# Mutating a nanobody against a PIN domain-containing protein

The target was a PIN domain-containing protein: MNSLLLDTHAWAWSLTDDKRLSAKAIALIEKAETILVSPISLFEIGQKVRLGKWPEMEPFVGRLAELLQEQGAIAAALTPEVCLAAAKMDWAHRDPFDRLLAATAMQNGMPIISADSIFDELVGNQLWIARFW

The starting binder was a 123-residue nanobody: QVQLVESGGGLVQAGGSLRLSCAASGRTLSDYAVGWFRQAPGKERESVAAITRIMGLTHYADSVKGRFTISRDNSKNTVYLQMNSLKPEDTAVYYCAADDEFRDFDSEDWDYWGQGTQVTVSS

Predicted structure:
Amino acid sequence: MNSLLLDTHAWAWSLTDDKRLSAKAIALIEKAETILVSPISLFEIGQKVRLGKWPEMEPFVGRLAELLQEQGAIAAALTPEVCLAAAKMDWAHRDPFDRLLAATAMQNGMPIISADSIFDELVGNQLWIARFW
Amino acid sequence: QVQLVESGGGLVQAGGSLRLSCAASGRTLSDYAVGWFRQAPGKERESVAAITRIMGLTHYADSVKGRFTISRDNSKNTVYLQMNSLKPEDTAVYYCAADDEFRDFDSEDWDYWGQGTQVTVSS
């Protein structure tokens, strides 16, 4: 019933007890029956760490898959359908990670937990549920 | 400020068990990640176990995996370290530490530290 997709930063902040994770996001995560995390978020973290753009995640990068399982989260399917939907989505935002996350949330019929208000541009799309923060 | 007091240390024979407690005063320990560290005579202090505050994720040193369990009881404002199958090499002063963020399991860069409790494992 209460299923949520975490965007990359929300998930990373939940792993590191980061204060930027909002009180509302924490409460929603704690009450959720199902938490989804996209494999693209593991890729994004790993890539940014390798490129030196996210050094605080370096100690965690080798454990990301393990931490996902320990958290009880489900890895969302990154299907051909999701990838094509992300590519074709009528949304001016160009970031492929965000487009894949939005398409994943729509495919699974669930809201996204994200601090990034750019997702609110999707309000009015029939498949879009909500962004919570 | 949170103040941390460890307890539950003592002398135990090899193969035995102990449960350490880290009780907090001043602040609610549920607002912190908590780590257990140990320092044996003549050695550097090392991380043993940690539990994060938001999701309760656990981390363990390889030397203690499967034998030690960290847990949190928010109703008692206490974090525990259950130590089973104890070995003489587990002999050390054990310290509790707390931080409102969790950055690196191996880091000693934690905001608050307890005074330590001695654990001695005899053969």

Numbering is sequential along each chain, with no antibody scheme. All structures and binding changes here came from computation, and none was measured.

The target site combined a charged loop, Asp17 to Lys19, with helical surfaces bearing Leu15, Thr16, Ile26, Ile29, Phe60, Leu67, Glu70 and Gln71. The binder's CDR2 laid Ile54, Met55 and Leu57 against the helices, while its CDR3 met the loop and Phe60.

## D100E

Versus the starting design, D100E was predicted to bind better, and it became the baseline. In CDR3, both Asp100 and Glu100 lay against target Lys19 and formed a salt bridge with it. Elsewhere, binder His59 stopped packing against target Arg63. The extra methylene may have eased the salt bridge geometry, but the contacts alone did not explain the gain.

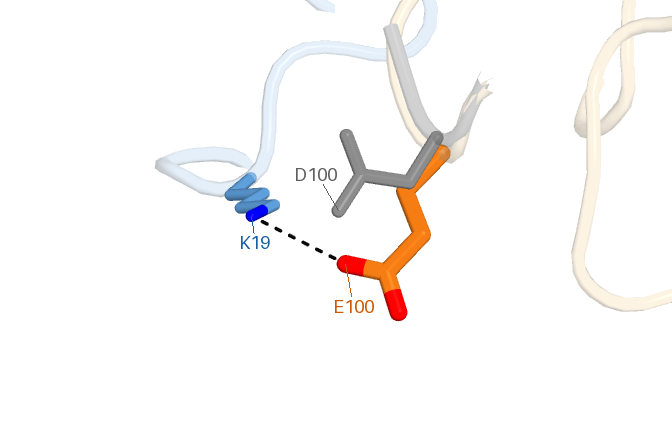
D100E beside target Lys19, with the old side chain in gray, the new one in orange and target residues in blue. Throughout, dashed lines are the polar contacts of just the one model drawn; a bond that most other predictions lack is treated as absent in the text.

## F102L

Against this baseline, F102L was predicted to make a far poorer binder. Phe102 in CDR3 had shared a backbone hydrogen bond with target Thr16 and rested against Thr16 and Phe60. The mutant could not be placed reliably, suggesting that this version of the interface depended on the ring's broad surface.

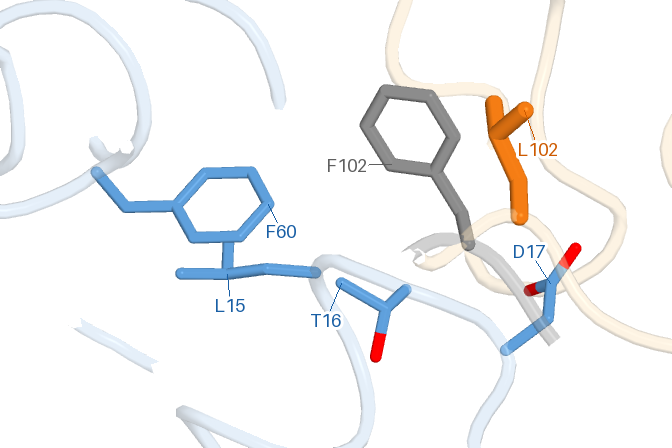
F102L with target Leu15, Thr16, Asp17 and Phe60.

## E101T

The E101T mutant was expected to bind less avidly than the baseline. Despite the nearby negative charge of target Asp18, binder Glu101 had stretched along Asp17, Asp18 and Lys19, hydrogen bonding to the Lys19 backbone. Threonine only grazed this region, probably for lack of reach. Binder Ile54 gained contact with target Ser14, but Thr58 lost its hydrogen bond to target Arg63, and His59 its packing against target Phe60.

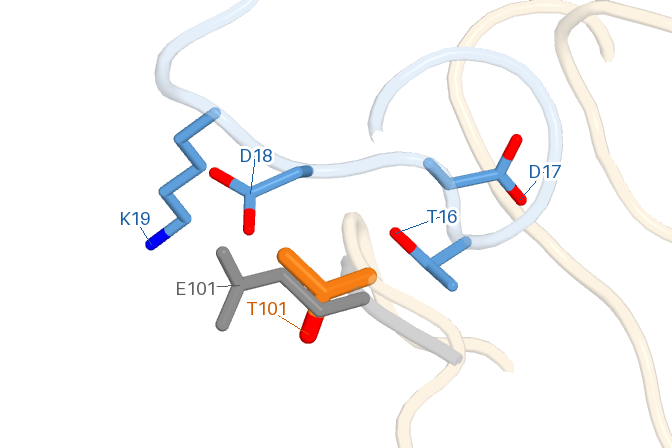
E101T with target Thr16 through Lys19.

## A33V

A33V came out as likely to bind far more loosely than the baseline. Ala33 in CDR1 had hardly touched target Asp17, whereas valine pressed against it. More contact is not always useful: a branched, nonpolar group may have crowded the aspartate or screened it from water.

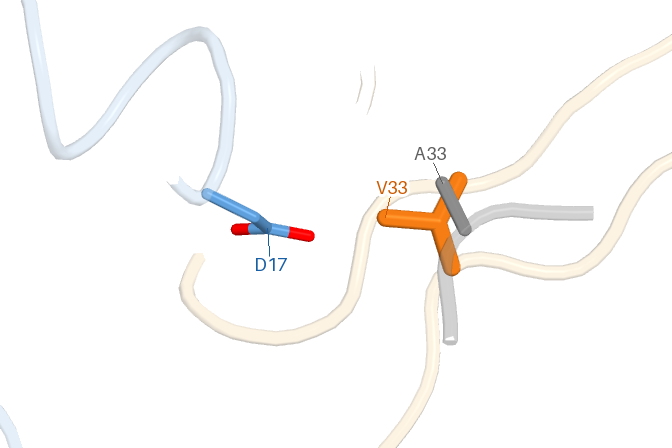
A33V beside target Asp17.

## L57V/E101T

Versus the baseline, L57V/E101T bound far worse in the prediction, with no dependable binding mode. Binder Leu57 had nestled among target Leu15, Leu67, Glu70 and Gln71, while Glu101 had lined the charged loop. Since E101T alone was less damaging, shortening Leu57 probably added to the harm.

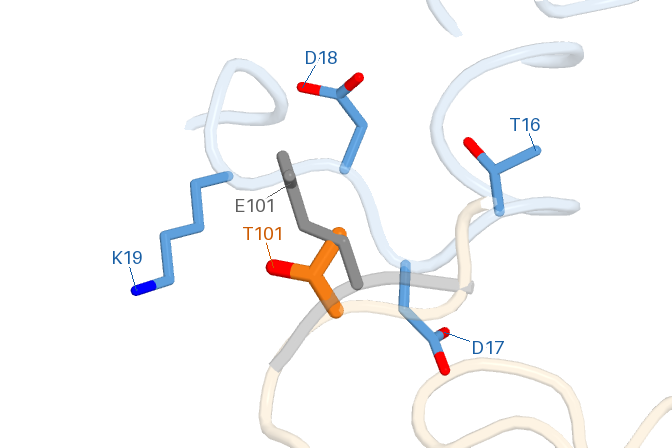
The E101T mutation of L57V/E101T, with target Thr16 through Lys19.

## M55D

M55D was predicted to leave a much poorer binder than the baseline. Binder Met55 had contacted target Ser14, Ile29 and Gln71, and the mutant had no trustworthy placement. A short carboxylate presumably could neither replace that packing nor repay the cost of shedding water.

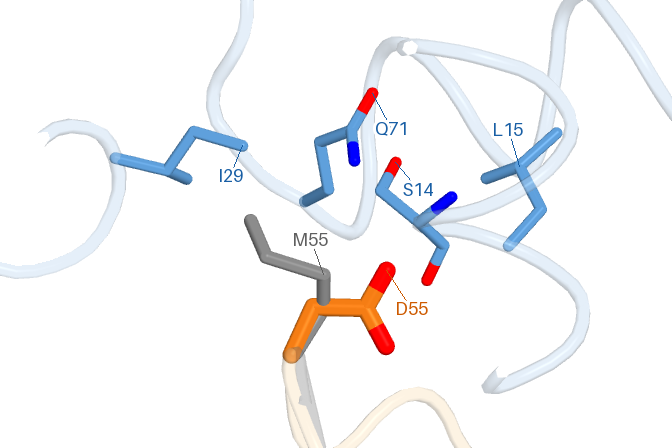
M55D laid onto the earlier design's pose, with target Ser14, Leu15, Ile29 and Gln71.

## E101A

With E101A, the nanobody was expected to bind far less avidly than the baseline. No convincing complex emerged. Alanine lacks both the length and the polar tip with which binder Glu101 had engaged the target loop, which may be why it fared worse than threonine.

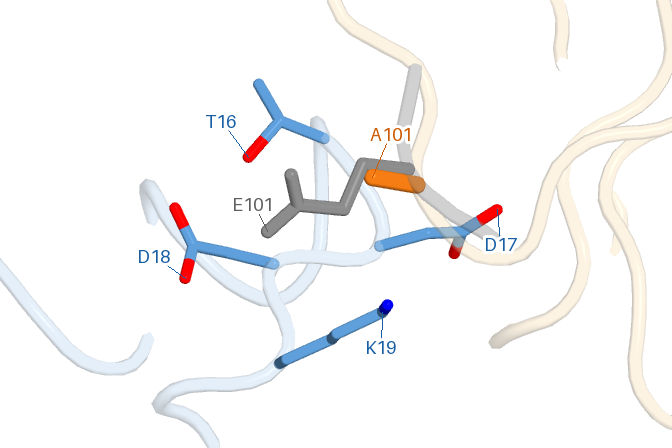
E101A with target Thr16 through Lys19.

## F102G

The prediction for F102G was far looser binding than the baseline, with the binder's position unresolved. Glycine removed the side chain that had met target Thr16 and Phe60. Its flexibility may also have undermined the backbone hydrogen bond to Thr16.

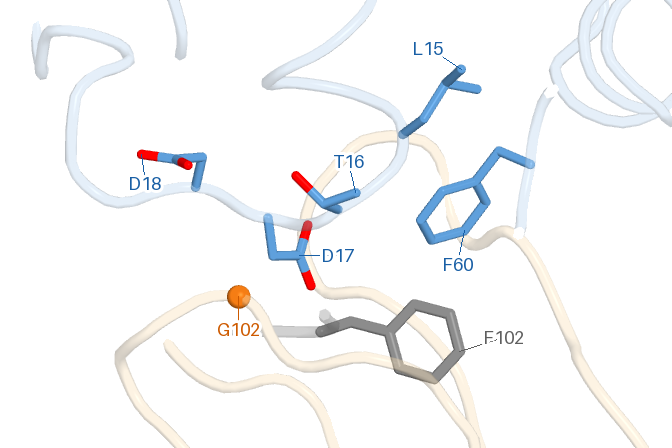
F102G with target Leu15 through Asp18 and Phe60.

## L57F

Compared with the baseline, L57F was computed to bind far worse. Without a reliable pose, I can only infer that the ring fitted badly where leucine had sat among target Leu15, Leu67, Glu70 and Gln71. Together with the valine double mutant, this suggested that shape mattered here as well as hydrophobicity.

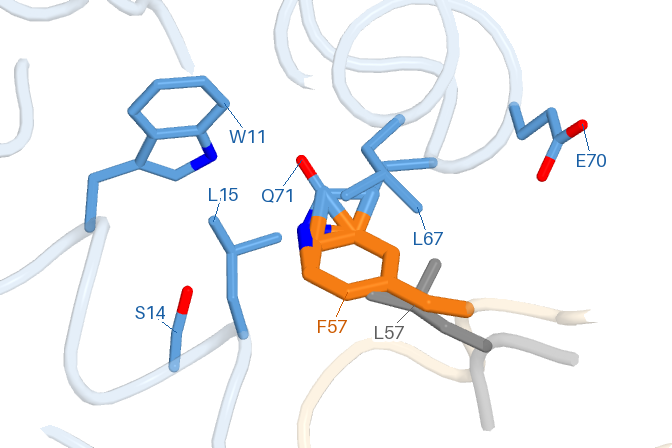
L57F with target Trp11, Ser14, Leu15, Leu67, Glu70 and Gln71.

## E101K

Against the baseline, E101K was predicted to give a poorer binder. Lysine replaced the repulsion from target Asp18 with a salt bridge, but approached positively charged target Arg20 and gave up glutamate's loop packing and hydrogen bond. Binder Leu57, Thr58 and His59 also lost contacts with target Leu67, Arg63 and Phe60, respectively. Fixing one charge pair apparently cost more than it returned.

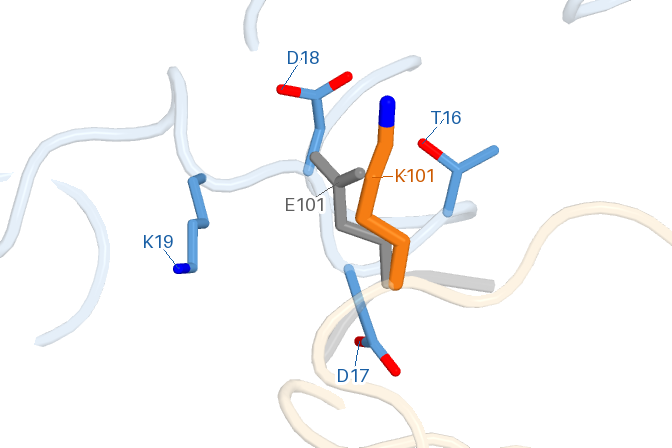
E101K with target Thr16 through Lys19.

## M55R/D104S

The M55R/D104S mutant was expected to bind more avidly than the baseline, and both mutations were carried forward alongside D100E. Binder Arg55 kept methionine's contact with target Gln71 and traded its other packing for hydrogen bonds to the Ile29 and Gln71 backbones, while its own backbone bonded to target Glu30. Binder Asp104 had leaned on target Pro59, whereas serine only brushed Pro59 and Phe60. Arginine's long reach and hydrogen bond donors offered a plausible explanation, but neither mutation was tried alone.

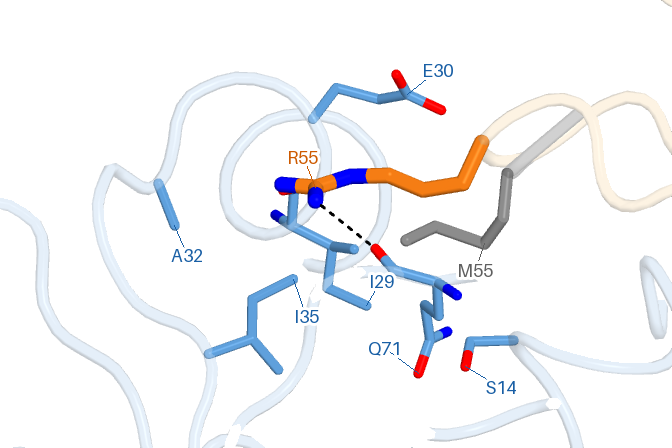
The M55R mutation of M55R/D104S, with target Ser14, Ile29, Glu30, Ala32, Ile35 and Gln71.

## F102L on D100E/M55R/D104S

Here F102L came out as likely tighter than the baseline, and it was kept. Leucine preserved phenylalanine's backbone hydrogen bond with target Thr16 and its packing against Thr16 and Phe60. In addition, binder Phe105 settled against target Pro59 and Phe60, and binder Thr52 against target Asp17.

The same mutation had been strongly disfavored before M55R/D104S. Perhaps that pair steadied the complex or let CDR3 repack around a smaller residue. Either way, the outcome depended on the background.

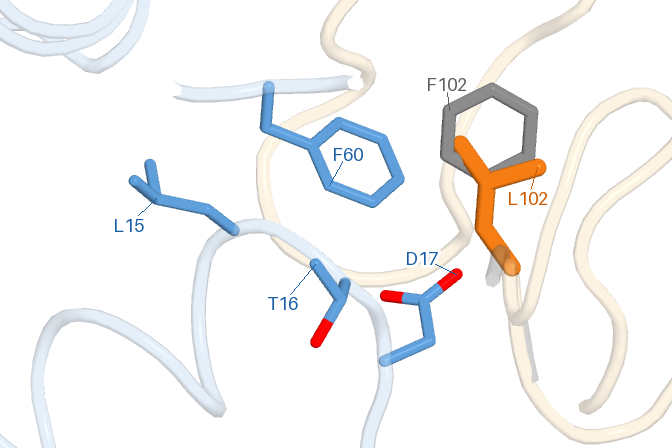
F102L with target Leu15, Thr16, Asp17 and Phe60.

## R55E

Versus the updated baseline, R55E was predicted to bind far worse. Binder Arg55 had by now been hydrogen bonding to the backbones of target Ile29, Ala32 and Gln71. Glutamate lost those bonds and the one to target Glu30, retaining only packing against Gln71. A carboxylate cannot donate hydrogen bonds to backbone carbonyls, and facing them with a negative charge may have hurt M55D too.

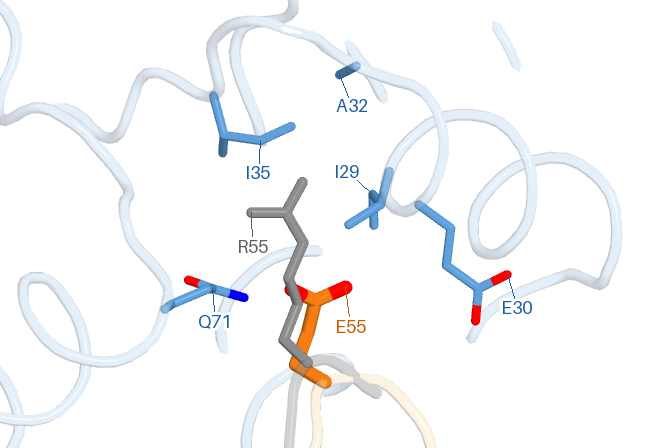
R55E with target Ile29, Glu30, Ala32, Ile35 and Gln71.

## R55H/E100G

R55H/E100G was predicted to leave the nanobody a poorer binder than the baseline. His55 touched and hydrogen bonded to target Gln71 but lacked arginine's backbone network. Gly100 gave up the salt bridge to target Lys19 and scarcely met the loop. Either loss could have contributed.

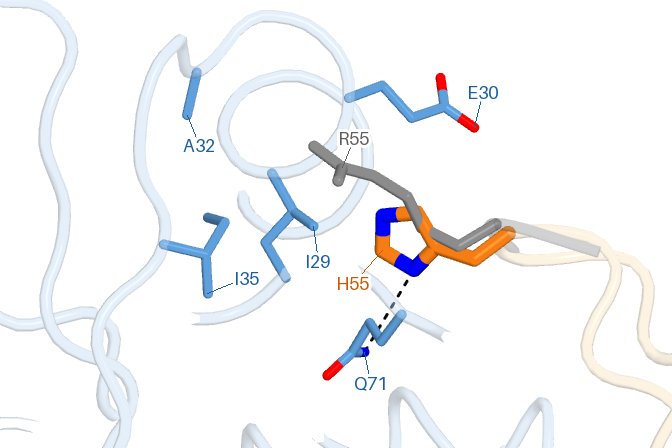
The R55H mutation of R55H/E100G, with target Ile29, Glu30, Ala32, Ile35 and Gln71.

## E101N/R103Y

With E101N/R103Y, binding was expected to be less avid than the baseline's. Binder Arg103 had only skimmed target Phe60, whereas tyrosine hydrogen bonded to target Thr16 and Asp18 and packed against both and Glu56. However, Asn101 largely let go of the loop, and binder Leu102 lost its packing against Thr16 and Phe60. Those losses seemingly outweighed the new contacts.

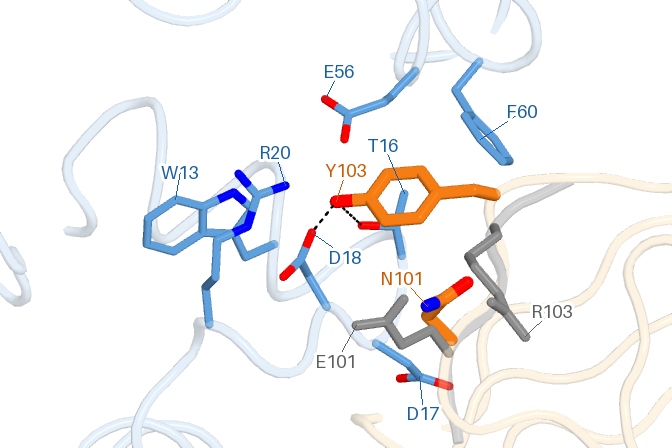
E101N/R103Y with target residues including Thr16, Asp17, Asp18, Glu56 and Phe60.

## I54V

The computed outcome for I54V was far looser binding than the baseline. Binder Val54 kept isoleucine's backbone hydrogen bond to target Asp17 and its contact with target Ile26, but no longer packed against Asp17. Bridging both residues may have mattered, although this small change did not fully explain so large a drop.

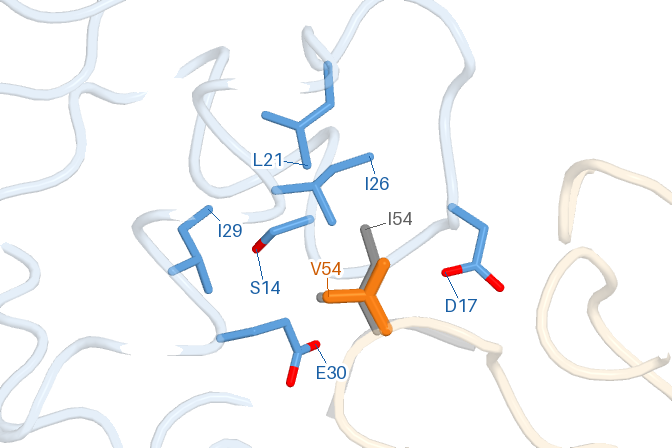
I54V with target Ser14, Asp17, Leu21, Ile26, Ile29 and Glu30.

## What this target wants from a binder

The best design carried M55R/D100E/F102L/D104S and was predicted to bind far better than the start, with a confidently modelled interface.

Its sequence was: QVQLVESGGGLVQAGGSLRLSCAASGRTLSDYAVGWFRQAPGKERESVAAITRIRGLTHYADSVKGRFTISRDNSKNTVYLQMNSLKPEDTAVYYCAADEELRSFDSEDWDYWGQGTQVTVSS

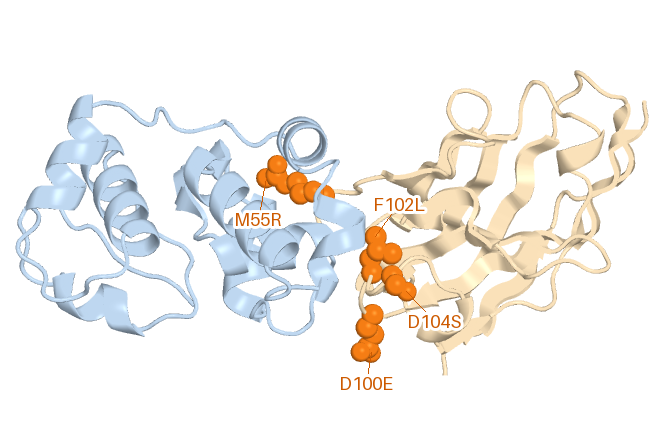
The final complex, with the target in pale blue, the binder in pale orange and the side chains changed from the start as orange spheres.

In the binder's CDR2, the predictions favored isoleucine at 54 spanning target Asp17 and Ile26, a long hydrogen bond donor such as arginine at 55, and leucine at 57 against target Leu15 and Leu67. In CDR3, they favored glutamate at 100 for target Lys19 and at 101 along the loop, despite nearby Asp18. Position 102 called for a sizeable hydrophobic side chain against target Thr16 and Phe60, with leucine preferred only once M55R/D104S was present.

The predictions argued against valine at binder positions 33 and 54, acids at 55, phenylalanine and probably valine at 57, shortening or charge reversal at 101, and glycine at 102.